Student: An exposed strand edge offers backbone hydrogen bonds, but the side chains around it mix greasy patches with charges. How does a binder satisfy both? The target here is an ABM domain-containing protein, and the binder is a 91-residue minibinder.

Target sequence: MTAPVRVVRLLRVRDGREADFVAAYQGVSERARGFPGHLGEQLCRSLDDPAQWLLTSEWESAEAVGRWRTDPAHTALVEPLNACLHDDRWTGLFHIMAPAGARAVPTSGSGTAPGGPGTP

Starting binder: MSERERRRAERFERARRRAAEVLAALREIFGDDVRVRVEPRPALSDDEPPWVNVRTVKRSGDGARRKFMMFGAEALDAPTIVRIVRAFVDD

Here is the predicted structure of the unmutated complex.
Amino acid sequence: MTAPVRVVRLLRVRDGREADFVAAYQGVSERARGFPGHLGEQLCRSLDDPAQWLLTSEWESAEAVGRWRTDPAHTALVEPLNACLHDDRWTGLFHIMAPAGARAVPTSGSGTAPGGPGTP
Amino acid sequence: MSERERRRAERFERARRRAAEVLAALREIFGDDVRVRVEPRPALSDDEPPWVNVRTVKRSGDGARRKFMMFGAEALDAPTIVRIVRAFVDD
């Protein structure tokens, strides 16, 4: 029916705010893991530019992402995270076309992605 | 034109119409505050649906918030796509 999707955020964290950013991420992550359609996430930091971070999450569908982003509690939940960031931000929403090697989040949801992706 | 080519052309034409509908709605909503582009894109294979890609740029302080969103052209109707885009831009 619907194909799973990935949200990608390319974020720059303000100098000195890294611990606050990680703590805020943990709070957002805890809520997201319980939200319908969430399949998992990762927070990554660039090996080349320590101010550059990557936040990525997997969802059952774009509709599930939409429900998460429009939930009445969402803005207040993410504000402490966003407060740690520089103004330049990039967010993308992608279909997952080939989930080779993908793994379920071990402690929440089953991690089973809906349907198999098409081959490109 | 083969049946496969006809199906692909029909699906892409529907994606074009959906992209136009989304673009018109988003321009009404955003006006001059957010620059918006909406493009129909062909599927990667003949048997997959095409998609509607949305790009937005919103100025924020001394920088910009840039969004890229890829929607299956047949999975979501235009009002749903518009709602998701607004949520991404407002966030």

Tutor: The binder lays its third strand along the target's Arg89 to Leu93, while its second helix rests against a target helix. All structures and outcomes here are computed, so they are plausible but untested.

Student: The backbone of binder Ala64 hydrogen-bonds to target Asp88 and Arg89. Which way does predicted binding move with A64L?

Tutor: It stays about flat, and the starting design remains the current lead. Leucine keeps those bonds but adds no contact, and binder Arg66 loses its salt bridge to target Asp88.

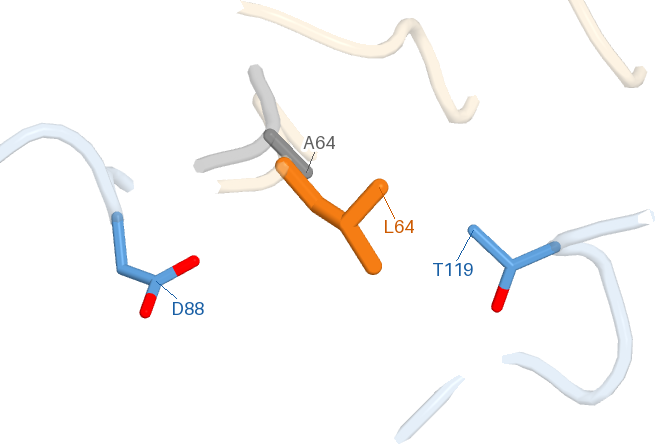
A64L near target Asp88 and Thr119, with the old side chain gray, the new one orange and target residues blue. Here and below, any dashes link polar atoms that lie close in one sampled model; some don't hold up in repeat predictions, and the text doesn't count them.

Student: Binder Ile84, on the second helix, packs against target Ala62. Is expected binding up, down or flat after I84R?

Tutor: Down. The candidate has no reliable pose, so its contacts are unknown. A long, charged side chain probably suits this small nonpolar patch poorly.

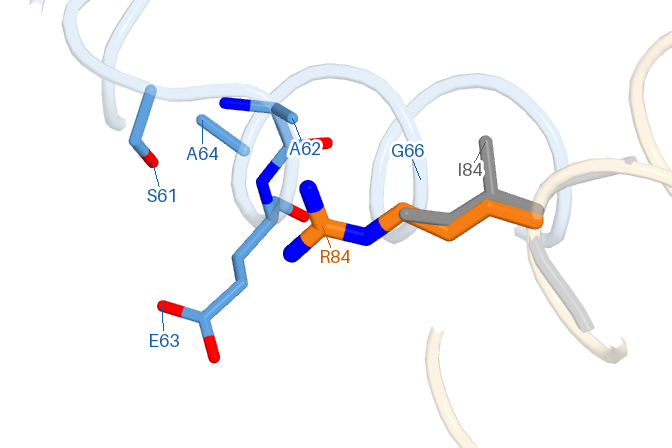
I84R beside target Ala62, Glu63 and Gly66.

Student: Does A64G, at the binder alanine whose backbone holds target Asp88 and Arg89, improve predicted binding?

Tutor: No, it worsens it, and the model cannot place the binder confidently. Glycine can make the same backbone bonds, but its flexibility may loosen the start of the strand.

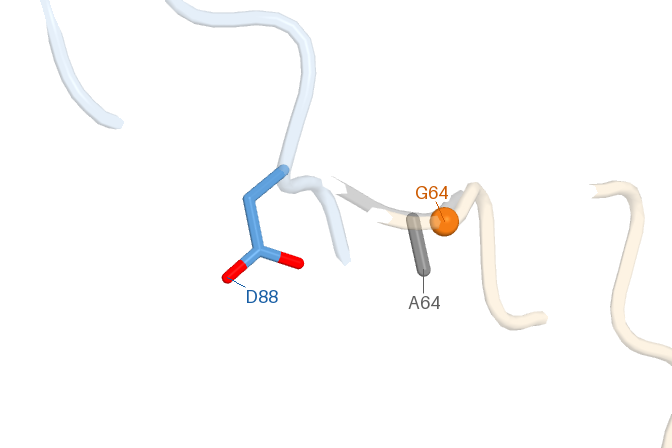
A64G near target Asp88.

Student: Binder Met70 pairs its backbone with target Leu93 and packs on Phe94. Is M70Y predicted to be worse than the current lead?

Tutor: Yes, it is worse, with no dependable pose. A rigid ring may not fit where slender methionine does.

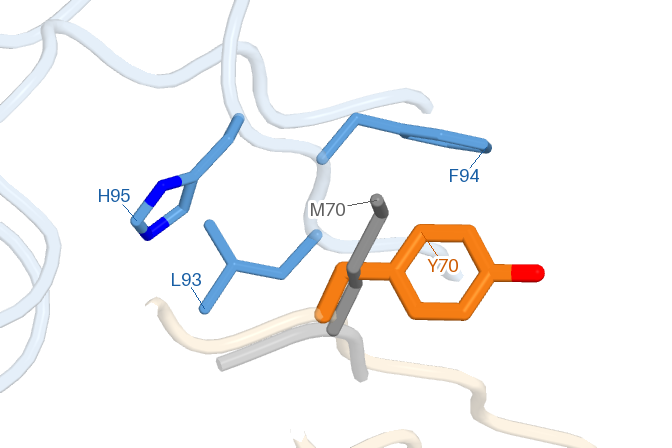
M70Y alongside target Leu93, Phe94 and His95.

Student: Binder Leu76 touches target Glu63, and binder Phe88 sits among target Val7, Val65, Arg69, Thr91 and Leu93. Does L76R+F88R retain less predicted affinity?

Tutor: Yes, far less, and its placement is uncertain. Putting a positive charge into a largely nonpolar pocket beside target Arg69 is a likely cost, but the two replacements cannot be judged separately.

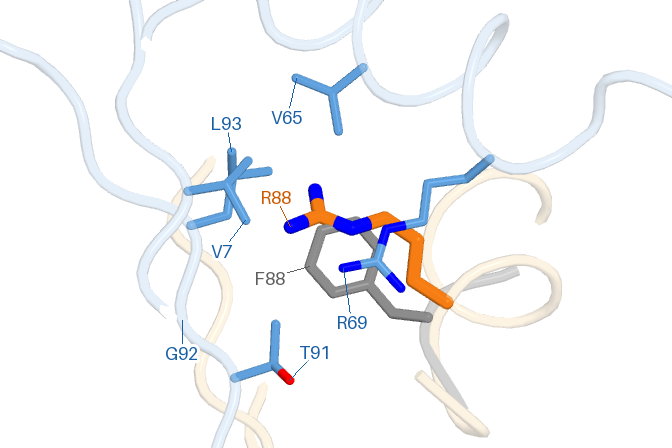
F88R amid target Val7, Val65, Arg69, Thr91 and Leu93.

Student: Binder Phe68 packs on target Trp90 and Phe94, and its backbone pairs with Thr91 and Leu93. How is F68S expected to bind?

Tutor: More weakly than the current lead, without a trustworthy pose. Serine is presumably too small and polar to cover those aromatic rings.

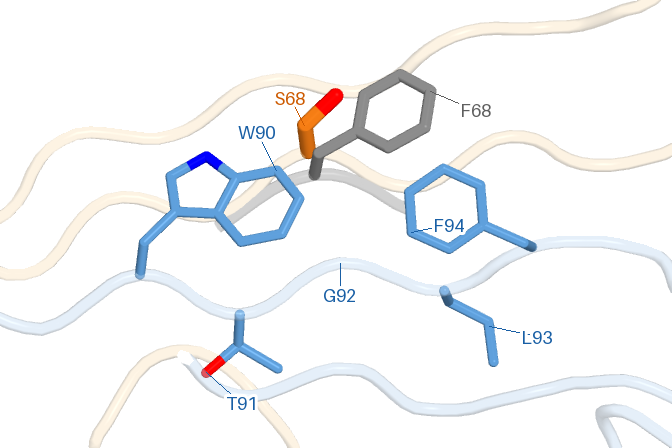
F68S facing target Trp90 and Phe94.

Student: Where does predicted binding go with A64T, again at the binder's backbone link to target Asp88 and Arg89?

Tutor: It hardly moves, so alanine stays. The backbone bonds persist. Binder Leu44 now touches target Met97, and binder Arg66 gains packing on target Trp90 but loses its salt bridge. With leucine and threonine tolerated and glycine not, backbone shape seems to matter most here.

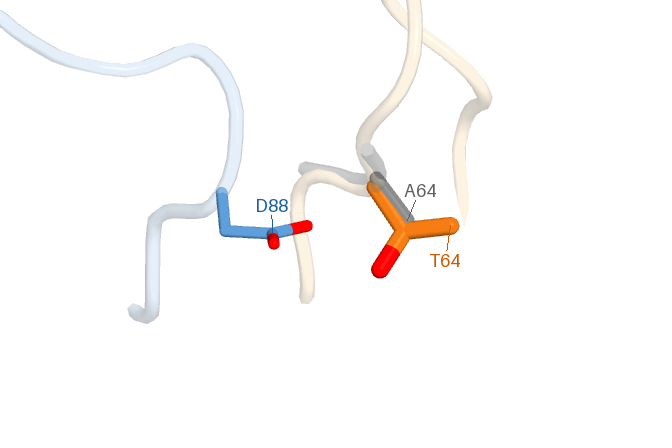
A64T near target Asp88.

Student: Binder Lys67 packs on target Thr91 near the like charge of Arg69, and binder Met70 contacts target Leu93 and Phe94. Up, down or flat for K67P+M70Y?

Tutor: Sharply down in the prediction, with no settled pose. M70Y alone does less harm, so proline probably adds to it. Proline lacks a backbone NH and tends to distort strands.

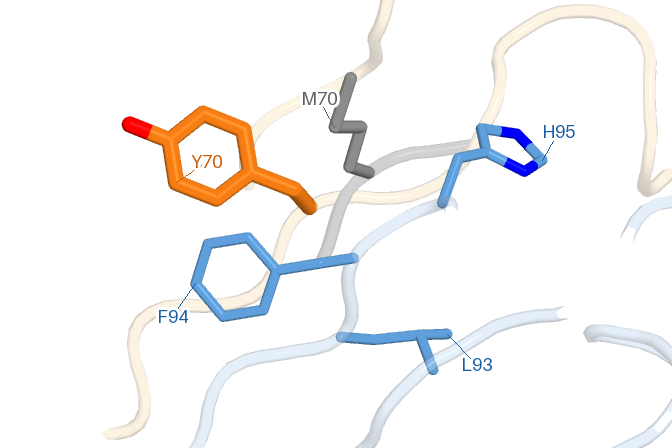
M70Y, one of the paired replacements, beside target Leu93, Phe94 and His95.

Student: Binder Arg65 packs against target Arg89, bringing two positive charges together. Does R65H help?

Tutor: Yes, predicted binding rises, and this becomes the current lead. His65 keeps the packing and hydrogen-bonds to target Arg89, while binder Ala87 gains contact with target Gly66. Histidine is mostly neutral, so it probably trades repulsion for a polar bond.

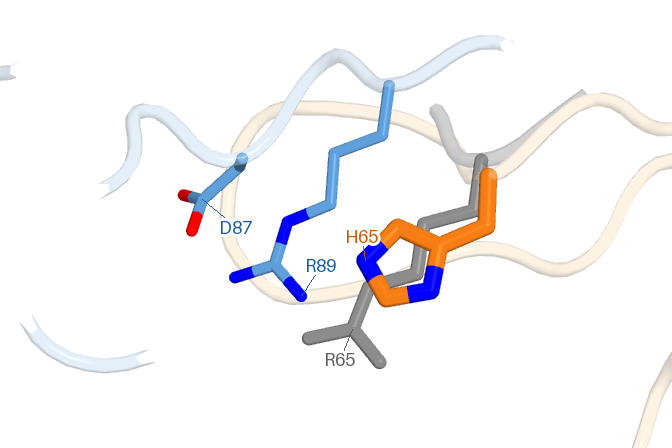
R65H beside target Asp87 and Arg89.

Student: Binder Lys67 also lies near a positive charge, target Arg69, as it packs on Thr91. Is K67T worse than the current lead?

Tutor: Yes, it is predicted to be worse. The pose shifts: Thr67 pairs with target Arg89 and Thr91 and packs on Trp90, while binder His65 takes over the backbone bonds of Ala64. The strand appears to slip by one residue, which may outweigh any relief from repulsion.

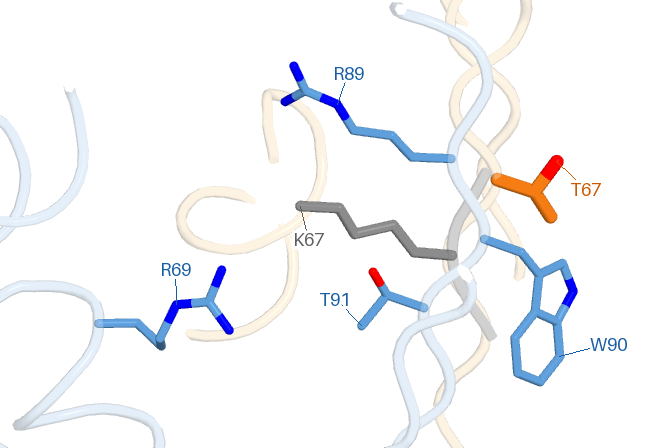
K67T with target Arg69, Arg89, Trp90 and Thr91.

Student: Does F68W, at the binder ring lying on target Trp90 and Phe94, retain less predicted affinity?

Tutor: Yes, much less. Yet tryptophan keeps the same packing partners and backbone bonds, so the contacts do not explain the drop. Its extra bulk may strain the fit.

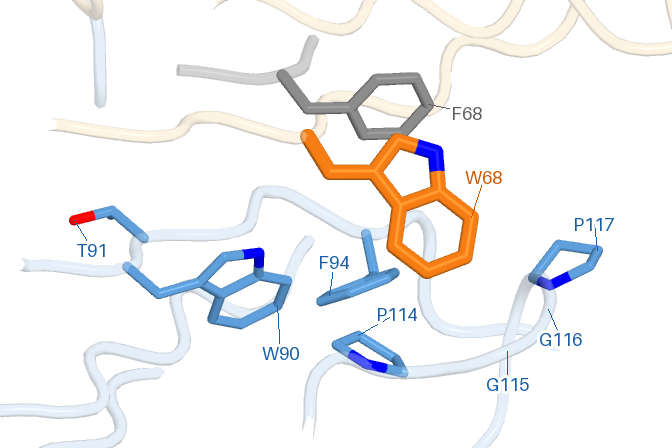
F68W near target Trp90, Phe94 and the Pro114 to Pro117 stretch.

Student: Binder Phe88 fills the pocket around target Val7, Val65 and Leu93, with a backbone hydrogen bond to Arg69. How does F88W compare?

Tutor: It is expected to bind far more weakly, and no convincing pose emerges. The pocket probably lacks room for a double ring.

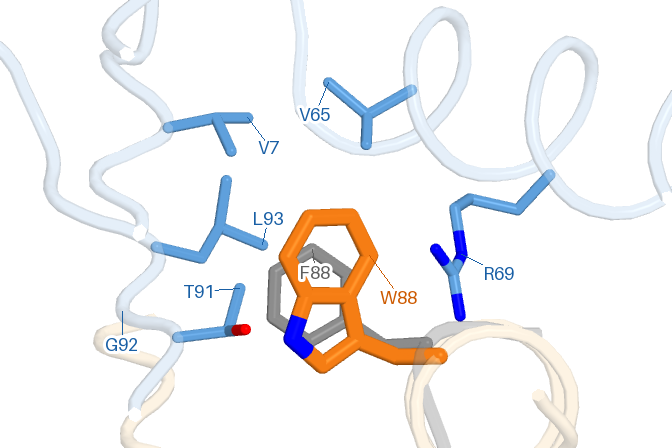
F88W amid target Val7, Val65, Arg69, Thr91 and Leu93.

Student: Which direction does F68E take binding, given that binder Phe68 covers target Trp90 and Phe94?

Tutor: Steeply downward in the model, with the binder's position unresolved. A carboxylate would give up water for little return against these rings. Since serine and tryptophan also lose, the site seems to select for both size and nonpolar character.

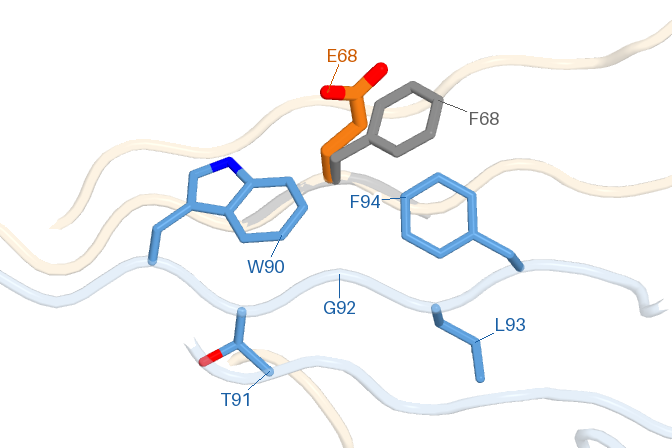
F68E facing target Trp90 and Phe94.

Student: In the current lead, binder Met70 pairs with target Leu93 and packs on Phe94 and His95. Up, down or flat after M70L?

Tutor: Predicted binding is down. The pose shifts, and Leu70 touches target Leu93 without the backbone pairing. Binder Trp51 also loses target His95. Leucine branches near the backbone and, like tyrosine, may be too wide here.

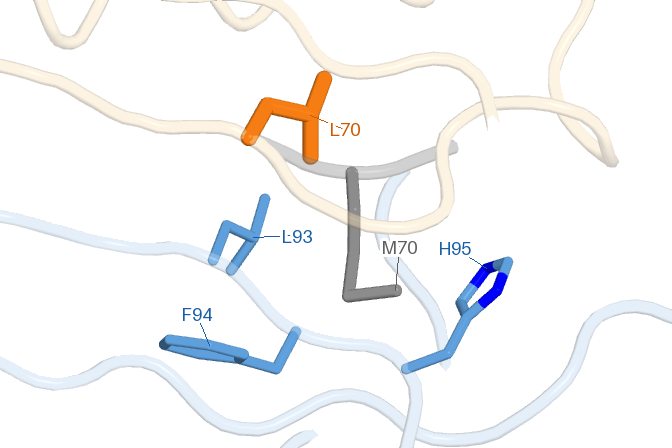
M70L alongside target Leu93, Phe94 and His95.

Student: Binder Met70 has those contacts with target Leu93, Phe94 and His95, while binder Ala75, in a loop, has no steady partner. Does M70Q+A75E bind better?

Tutor: Yes, by prediction, and both replacements enter the current lead. Gln70 keeps the backbone pairing with target Leu93 but gives up the side-chain packing, and Glu75 reaches target Thr2. Flexible glutamine may preserve the strand while glutamate extends the interface, but neither can be credited alone.

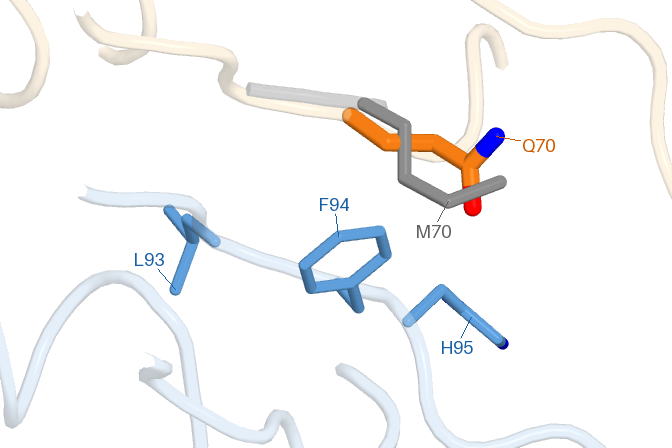
M70Q, one of the paired replacements, beside target Leu93, Phe94 and His95.

Student: Binder Leu76 now packs on target Thr2 and Glu63. Is L76V worse than the current lead?

Tutor: Yes, far worse in the prediction. Valine makes no steady target contact, and binder Glu75 loses target Thr2 too. Leucine's reach probably holds this loop against the target.

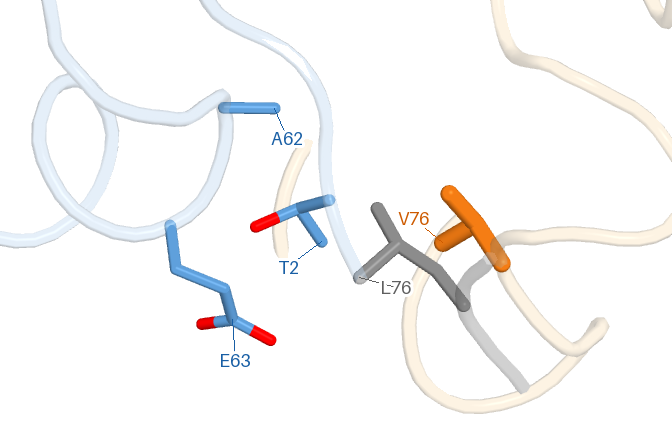
L76V near target Thr2, Ala62 and Glu63.

Student: Binder Met69 packs on target Leu93. Does M69L retain less predicted affinity?

Tutor: No, it holds more and becomes the current lead. Leu69 packs on the same residue, and binder Asp91 regains a hydrogen bond to target His74. Leucine may give similar nonpolar contact with less flexibility to surrender on binding.

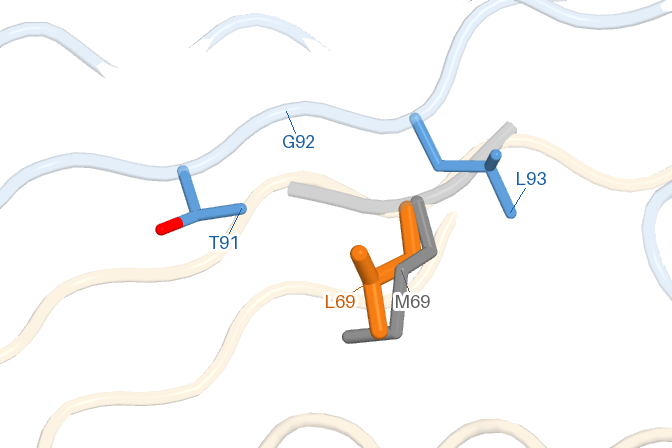
M69L beside target Thr91, Gly92 and Leu93.

Student: Binder Ile84 rests on target Ala62 and Glu63. How is I84L expected to bind?

Tutor: About as well as the current lead, which keeps isoleucine. Leucine touches the same residues, and binder Lys67 comes close to the like charge of target Arg69. Unlike arginine, either aliphatic shape seems to suit this patch.

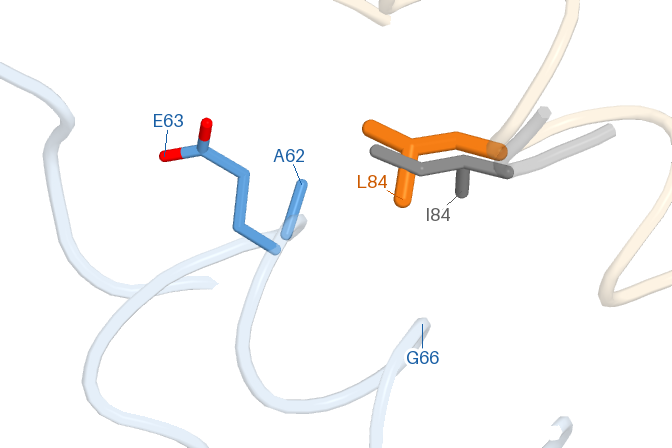
I84L beside target Ala62, Glu63 and Gly66.

Student: Which design comes out best overall?

Tutor: The one carrying R65H+M69L+M70Q+A75E. It is predicted to bind far better than the start, with a confidently modelled interface.

Final binder: MSERERRRAERFERARRRAAEVLAALREIFGDDVRVRVEPRPALSDDEPPWVNVRTVKRSGDGAHRKFLQFGAEELDAPTIVRIVRAFVDD

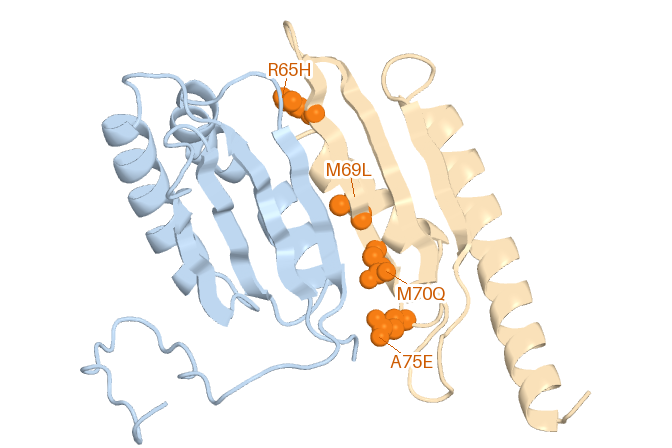
The final complex, with the target pale blue, the binder pale orange and the side chains that differ from the start as orange spheres.

Student: So what does this target want from a binder?

Tutor: The predictions favor a strand, binder positions 64 to 70, paired in register with target Arg89 to Leu93. They favor phenylalanine at binder position 68, over target Trp90 and Phe94, and at 88, in the pocket by target Val7, Val65 and Leu93. Around those anchors, the binder does best with histidine at 65 facing target Arg89, lysine at 67, leucine at 69 and 76, and isoleucine or leucine at 84. Glutamine at 70 and glutamate at 75 are favored as a pair, while 64 accepts alanine, leucine or threonine.

The predictions argue against glycine or proline in the binder's strand, threonine at 67, tyrosine or leucine at 70, a shorter side chain at 76, tryptophan at either anchor, and polar or charged groups on the nonpolar patches.